# Mutations in a minibinder against a Vibrio DUF695 domain-containing protein

Target, a DUF695 domain-containing protein from Vibrio: MSLNLEETAWSIAQGRTPEYKFEIRFRQFKEKPPTTEYGQRLNIFWEMSDVLSNGFPNKSELDKLHDFENRLIEAVENDEFSIMSMVLTGNGERELVFHTPDPQEFVSRLSSMPQEQVPYPIQINLNEDPEWDYYFDEISNIRGA

Starting minibinder: MEVLEVDLTYKQTLKLAEIVEEEYGEYEDGDIVVKYDEEENRLYVYVVDEDGERYASSVDLNQ

No experimental data stand behind the structures or binding outcomes described here; all are computed predictions.

1. Introducing Leu8Ile/Asp31Glu into the starting design, the initial template, is predicted to lower binding. Binder residue 8 keeps its backbone hydrogen bond to target Trp10, but the longer Glu31 retains the salt bridge to target Arg16 while losing Lys21. Contacts of the binder's N-terminal loop also loosen, possibly because β-branched isoleucine fits less well there.

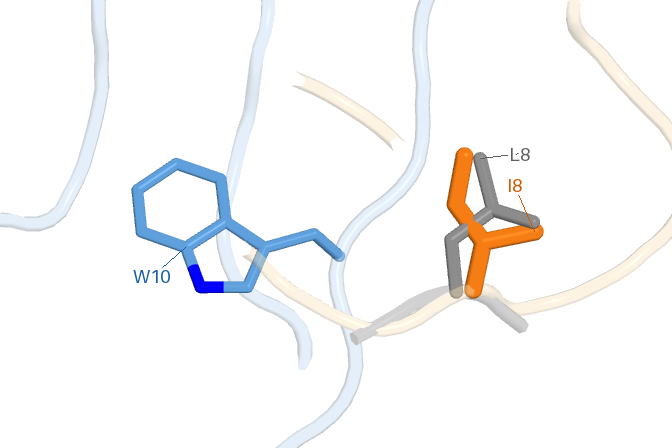
Leu8Ile beside target Trp10, with the old side chain gray, the new one orange and target residues blue. Dashes in these pictures mark polar contacts in a single prediction; the text goes by what most predictions agree on, which may be fewer bonds.

2. For this binder, Val3Leu/Leu8Gln/Glu21Leu greatly hinders predicted binding. In the template these positions touch target Ile142, Trp10 and the Phe56/Leu62 patch, respectively. The variant cannot be placed reliably, so its contacts offer no explanation.

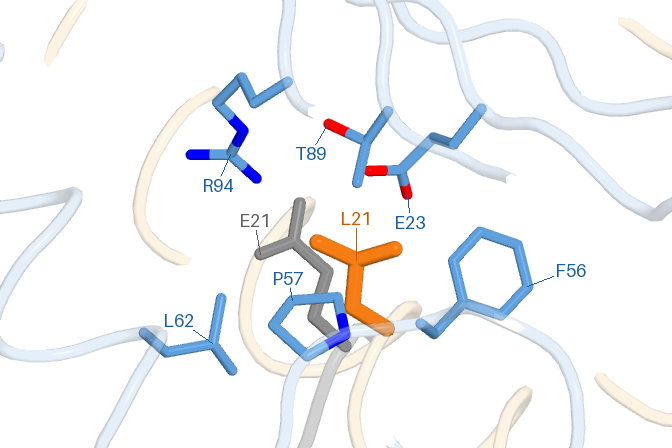
Glu21Leu with target Glu23, Phe56, Leu62 and Arg94.

3. All told, the Met1Leu/Glu21Leu/Tyr24Phe variant is predicted to bind far more weakly. Binder Leu1 loses target Ala13 and Gln14, and binder Phe24 loses hydrogen bonds to target Gln14 and Asn54. Binder Leu21 sheds both a repulsion from target Glu23 and a salt bridge to target Arg94. These effects cannot be separated.

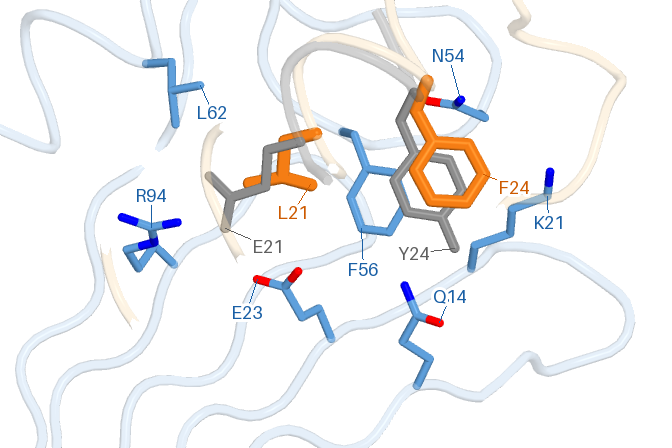
Glu21Leu/Tyr24Phe with target Gln14, Glu23, Asn54, Phe56 and Arg94.

4. With Glu28Val/Ile32Met, predicted binding suffers severely, and no reliable complex emerges. Valine cannot reproduce the side-chain hydrogen bonding of binder Glu28 to target Ser53, which may contribute; binder Ile32 only grazes target Gln14 in the template.

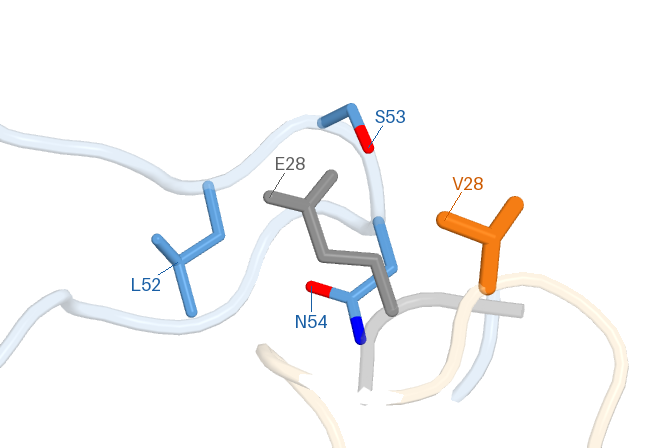
Glu28Val with target Leu52, Ser53 and Asn54.

5. Ala17Phe/Glu21Gln/Glu28Tyr yields a binder expected to grip far less firmly than the template. Binder residue 17 shifts from target Arg25 to Glu23, binder Gln21 moves toward target Pro57–Lys59, and binder Tyr28 finds no stable partner. The rearrangement suggests that the bulky phenylalanine may displace the helix.

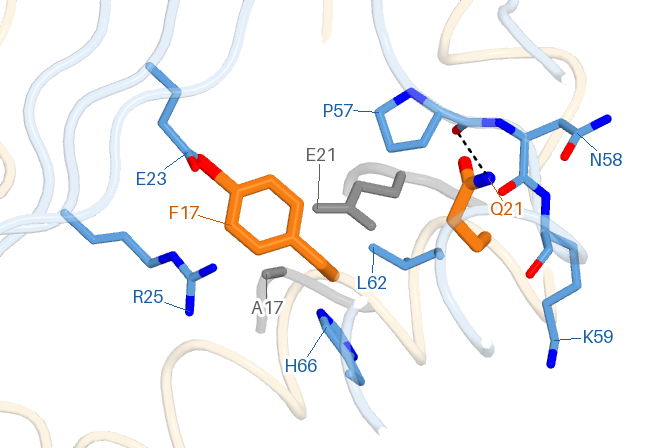
Glu21Gln and Ala17Phe with target Glu23, Arg25, Pro57 and Lys59, the old binder overlaid on the new pose.

6. In terms of predicted binding, Val3Phe/Glu18Val/Asp31Arg falls behind the template. Binder Phe3 packs more widely, adding target Ala13, Phe26 and Arg143, but the other mutations remove salt bridges to target Lys59, Arg16 and Lys21. The last two probably repel binder Arg31.

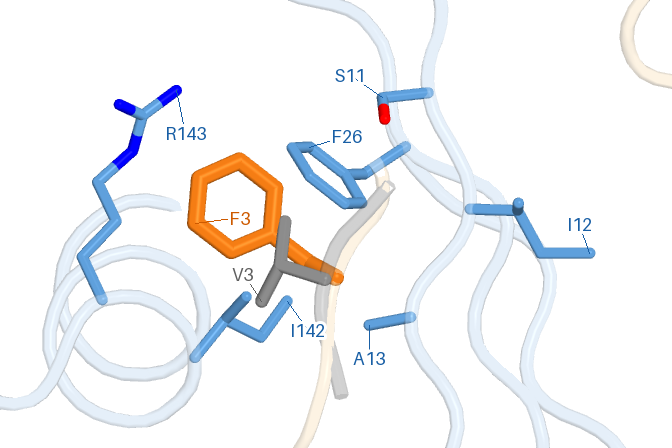
Val3Phe with target Ala13, Phe26, Ile142 and Arg143.

7. Introducing Glu5Gln/Glu28Asn/Ile32His is predicted to lower binding sharply. The mutations remove the charge that pairs with target Arg143 and shorten the side chain that reaches target Ser53. Without a dependable pose, the cause remains uncertain.

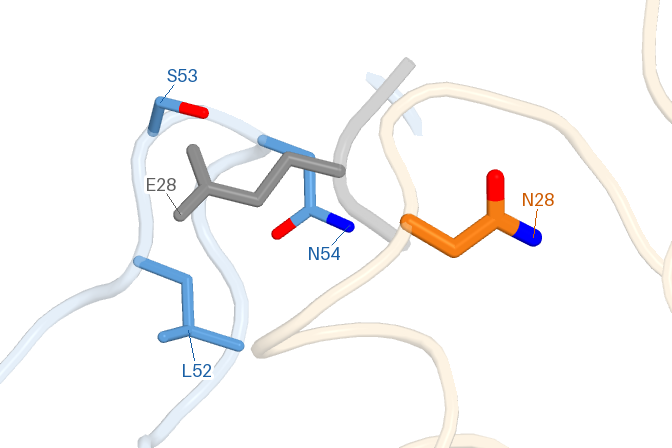
Glu28Asn with target Leu52, Ser53 and Asn54.

8. For this binder, Val3Leu/Ala17Ser/Glu21Leu helps predicted binding, and the variant becomes the template. Binder Leu3 adds packing against target Phe26 and Arg143, and binder Ser17 hydrogen-bonds to target Glu23. Binder Leu21 covers target Phe56 and Leu62 without placing a like charge beside that glutamate, although salt bridges to target Arg94 and Arg143 disappear. Both leucines also occur in step 2, so the difference lies in gaining Ser17, keeping Leu8, or both.

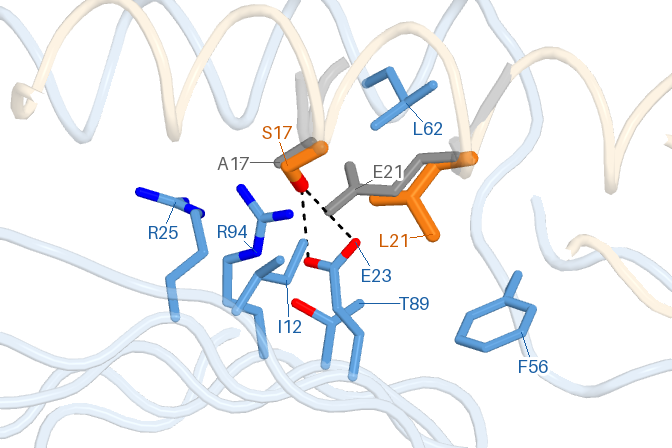
Glu21Leu and Ala17Ser with target Glu23, Arg25, Phe56 and Leu62.

9. All told, the Leu14Ala/Glu18Tyr variant is predicted to bind more strongly, and it is carried forward. In the template, binder Glu18 hydrogen-bonds to target His66. The tyrosine instead lies against target Lys59, Leu62 and His66 and hydrogen-bonds to Lys59 and Asp63; a ring with a polar tip seems suited to this mixed helical surface. Binder Leu14 has only marginal contacts to lose, though neither mutation is tested alone.

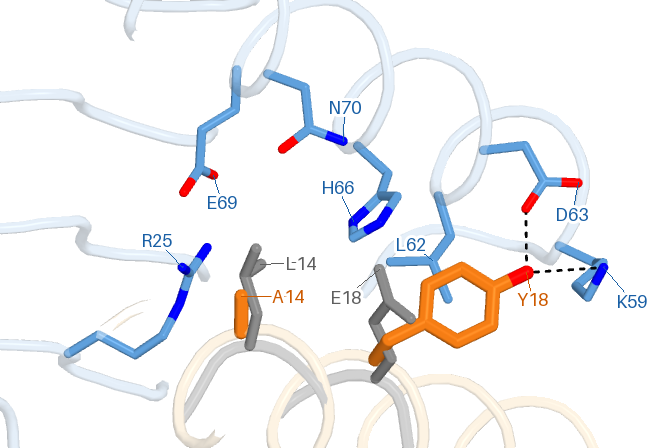
Glu18Tyr and Leu14Ala with target Arg25, Lys59, Leu62, Asp63 and His66.

10. With Met1Val/Leu3Gly/Asp29Glu, predicted binding suffers greatly, and the binder's placement becomes uncertain. Shrinking binder residues 1 and 3 plausibly removes hydrophobic cover from target Ala13, Phe22, Phe26 and Ile142. Binder Asp29 is peripheral in the template.

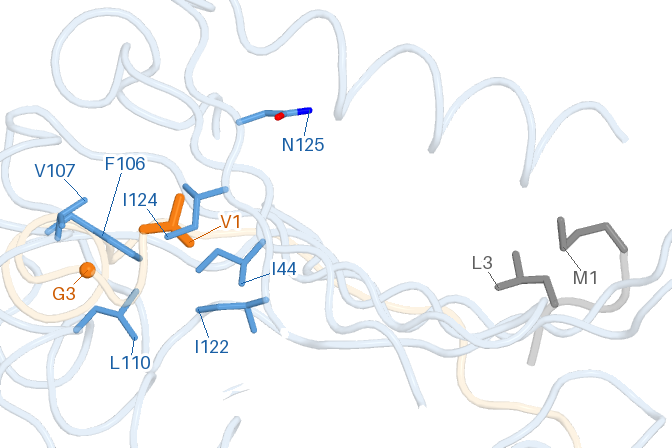
Met1Val/Leu3Gly, the variant overlaid on the earlier design's pose, with target Ile44, Phe106, Leu110 and Ile124.

11. Thr13Asn/Tyr24His yields a binder modelled to grip far less firmly, with no trustworthy pose. In the template, binder Thr13 rests on target Trp10 and Arg25, and binder Tyr24 on target Lys21 and Phe56. The more polar replacements may pack poorly on these surfaces.

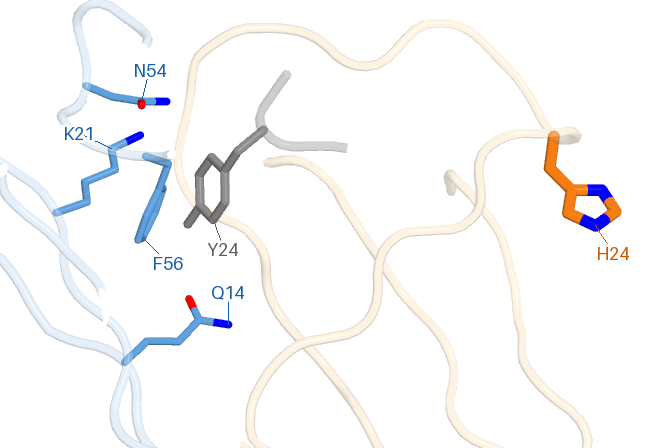
Tyr24His, the variant overlaid on the earlier design's pose, with target Gln14, Lys21, Asn54 and Phe56.

12. In terms of predicted binding, Leu3Val/Glu28Pro/Gly30Ala is an improvement and gives the new template. Binder Val3 makes lighter contact than leucine, while binder Glu5 regains its salt bridge to target Arg143. Binder Pro28 gives up target Leu52 and Ser53, but it and Ala30 keep backbone hydrogen bonds to target Asn54 and Lys21, respectively. Contacts explain the gain poorly; proline and alanine may stiffen the loop in its bound shape.

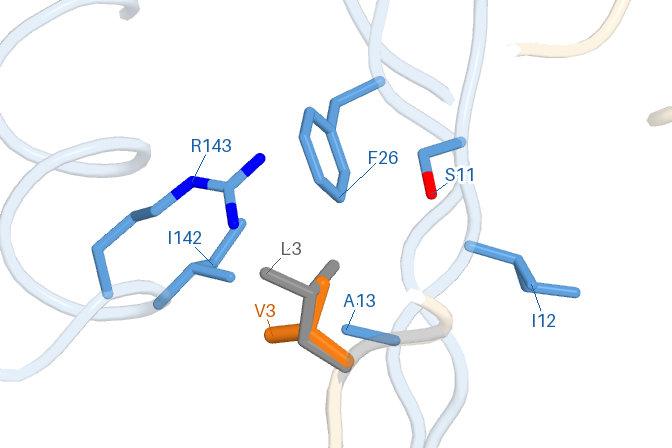
Leu3Val with target Ala13, Phe26, Ile142 and Arg143.

13. Introducing Glu22Asn/Pro28Ile is predicted to leave binding about the same, so the template stays. Binder Asn22 loses the salt bridge to target Lys59, while binder Ile28 adds packing against target Leu52 and Asn54. The two changes may offset each other.

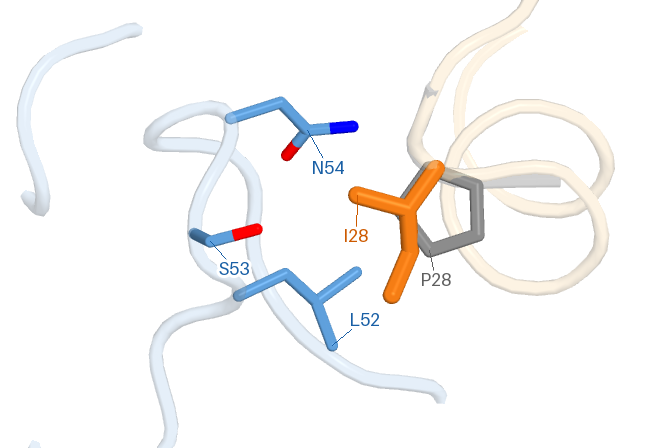
Pro28Ile with target Leu52, Ser53 and Asn54.

14. For this binder, Ala14Leu/Gly25Glu/Asp29Glu is computed to be roughly binding-neutral and is not retained. Binder Leu14 reaches target His66, binder Glu25 meets target Leu52, Asn58 and Lys59, and binder Glu29 stays peripheral. The added contact brings no evident benefit.

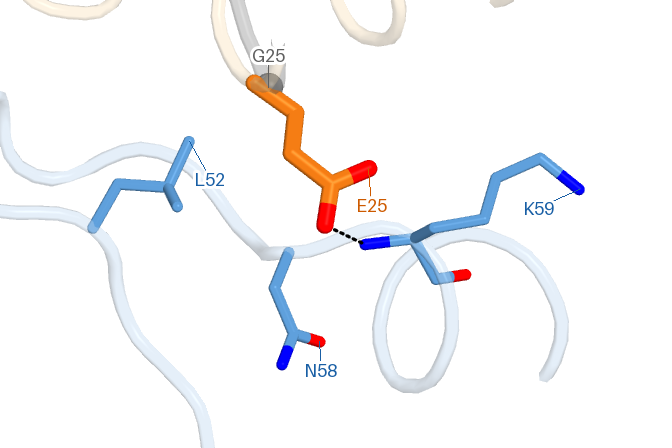
Gly25Glu with target Leu52, Asn58 and Lys59.

15. All told, the Leu21Ile/Glu22Asp variant is predicted to bind much like the template, which is kept. Binder Ile21 still covers target Phe56 and Leu62, adding Glu23, Pro57 and Thr89, and binder Asp22 preserves the salt bridge to target Lys59. Both mutations conserve the existing chemistry.

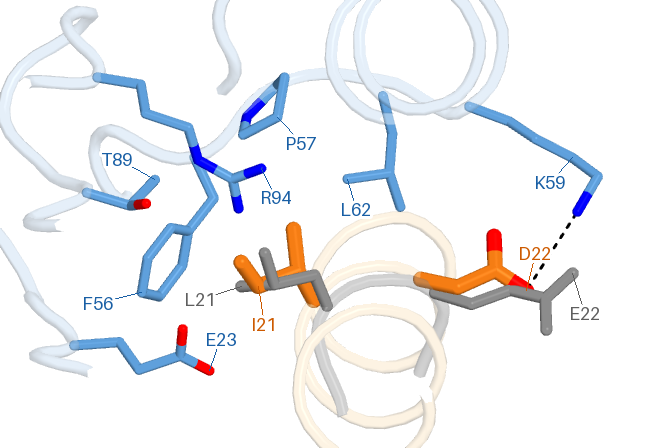
Leu21Ile/Glu22Asp with target Phe56, Pro57, Lys59, Leu62 and Thr89.

16. With Tyr10Leu/Glu22Ser, predicted binding is essentially unaffected, and the template stands. Binder Leu10 stays on target Trp10, exchanging target Met84 and a hydrogen bond to Glu69 for packing against Ile73. Binder Ser22 loses the salt bridge to target Lys59, which, as in step 13, appears dispensable.

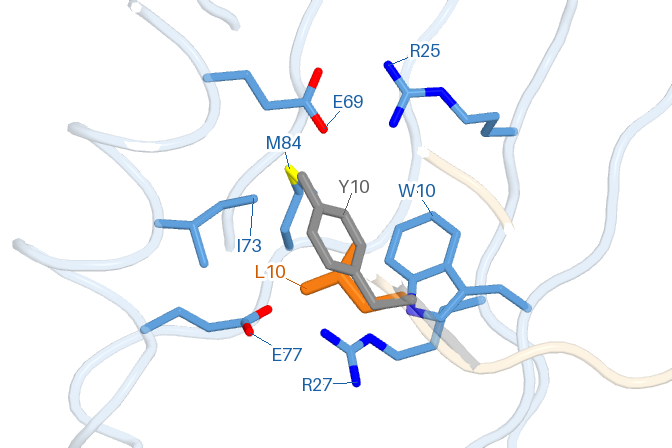
Tyr10Leu with target Trp10, Glu69, Ile73 and Met84.

17. Val3Pro/Leu8Phe/Leu21Phe yields a binder expected to grip far less firmly. Both phenylalanines add packing, but binder Glu2 loses its backbone hydrogen bond to target Gln14, and salt bridges to target Arg143 and Lys59 vanish. Proline may distort the segment paired with the target strand, or the rings may be too bulky.

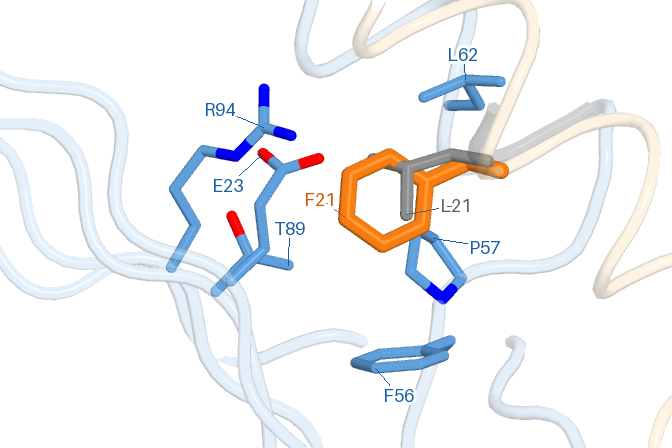
Leu21Phe with target Glu23, Phe56, Pro57, Leu62 and Thr89.

18. In terms of predicted binding, Glu5Asp/Leu8Ile/Ile32Phe is a setback. The shorter binder Asp5 no longer reaches target Arg143, while binder Phe32 merely brushes target Gln14. As in step 1, binder Ile8 keeps its backbone bond to target Trp10 while binder Met1 loses target Gln14, hinting that isoleucine disturbs this segment.

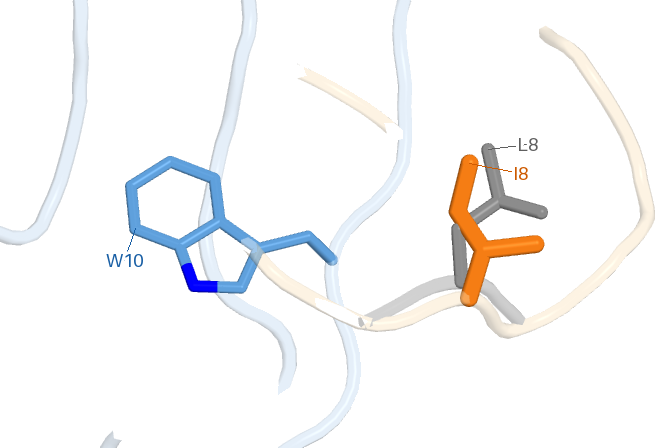
Leu8Ile with target Trp10.

19. Introducing Met1Leu/Ser17Leu/Ile32Gln is predicted to lower binding greatly, leaving no credible pose. Leucine cannot make the hydrogen bond from binder Ser17 to target Glu23 and may crowd the site, although the other mutations could also contribute.

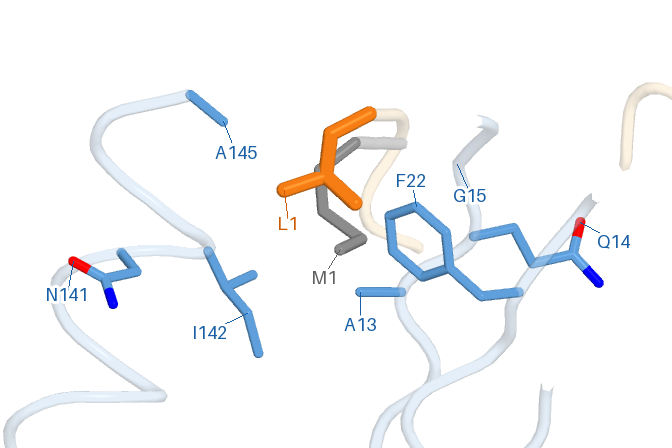
Met1Leu with target Ala13, Gln14, Phe22 and Ile142.

The best design is the template from step 12, predicted to bind far better than the start. It carries Leu14Ala/Ala17Ser/Glu18Tyr/Glu21Leu/Glu28Pro/Gly30Ala, with position 3 back at valine.

Final sequence: MEVLEVDLTYKQTAKLSYIVLEEYGEYPDADIVVKYDEEENRLYVYVVDEDGERYASSVDLNQ

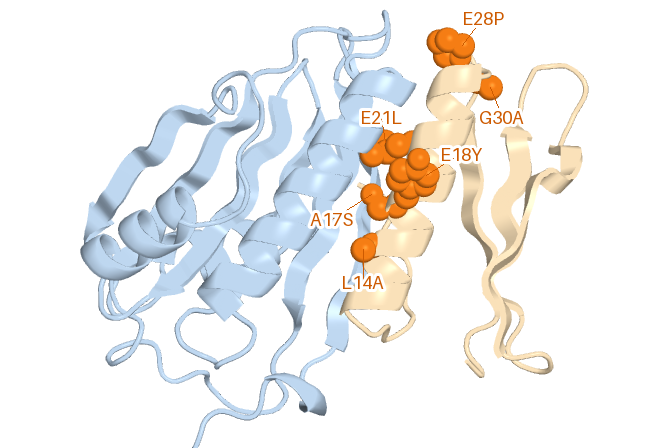
The final complex, with the target pale blue, the binder pale orange and side chains that differ from the start as orange spheres.

Because every step combines mutations, preferences at single positions are inferences. The predictions favor an N-terminal binder segment whose residues 2, 4 and 8 pair through the backbone with target Gln14, Ile12 and Trp10. They favor keeping binder Met1 and Leu8, valine or leucine at 3 near target Ile142, and glutamate at 5 facing target Arg143.

Along the binder helix, they favor tyrosine or leucine at 10 and threonine at 13 against target Trp10, a small hydrogen-bond donor at 17 for target Glu23, and tyrosine at 18 across target Lys59–His66. Leucine or isoleucine at 21 and tyrosine at 24 suit the surface around target Phe56, whereas binder position 22 is tolerant. Beyond the helix, they favor proline or isoleucine at 28 together with alanine at 30, and aspartate at 31 for target Arg16 and Lys21.

Binder changes to avoid, as they accompany weaker predicted binding, are glycine or proline at 3, bulky side chains at 17, a positive charge at 31, and the tested replacements of Met1, Leu8, Tyr24 and Ile32, even though the last scarcely meets the target.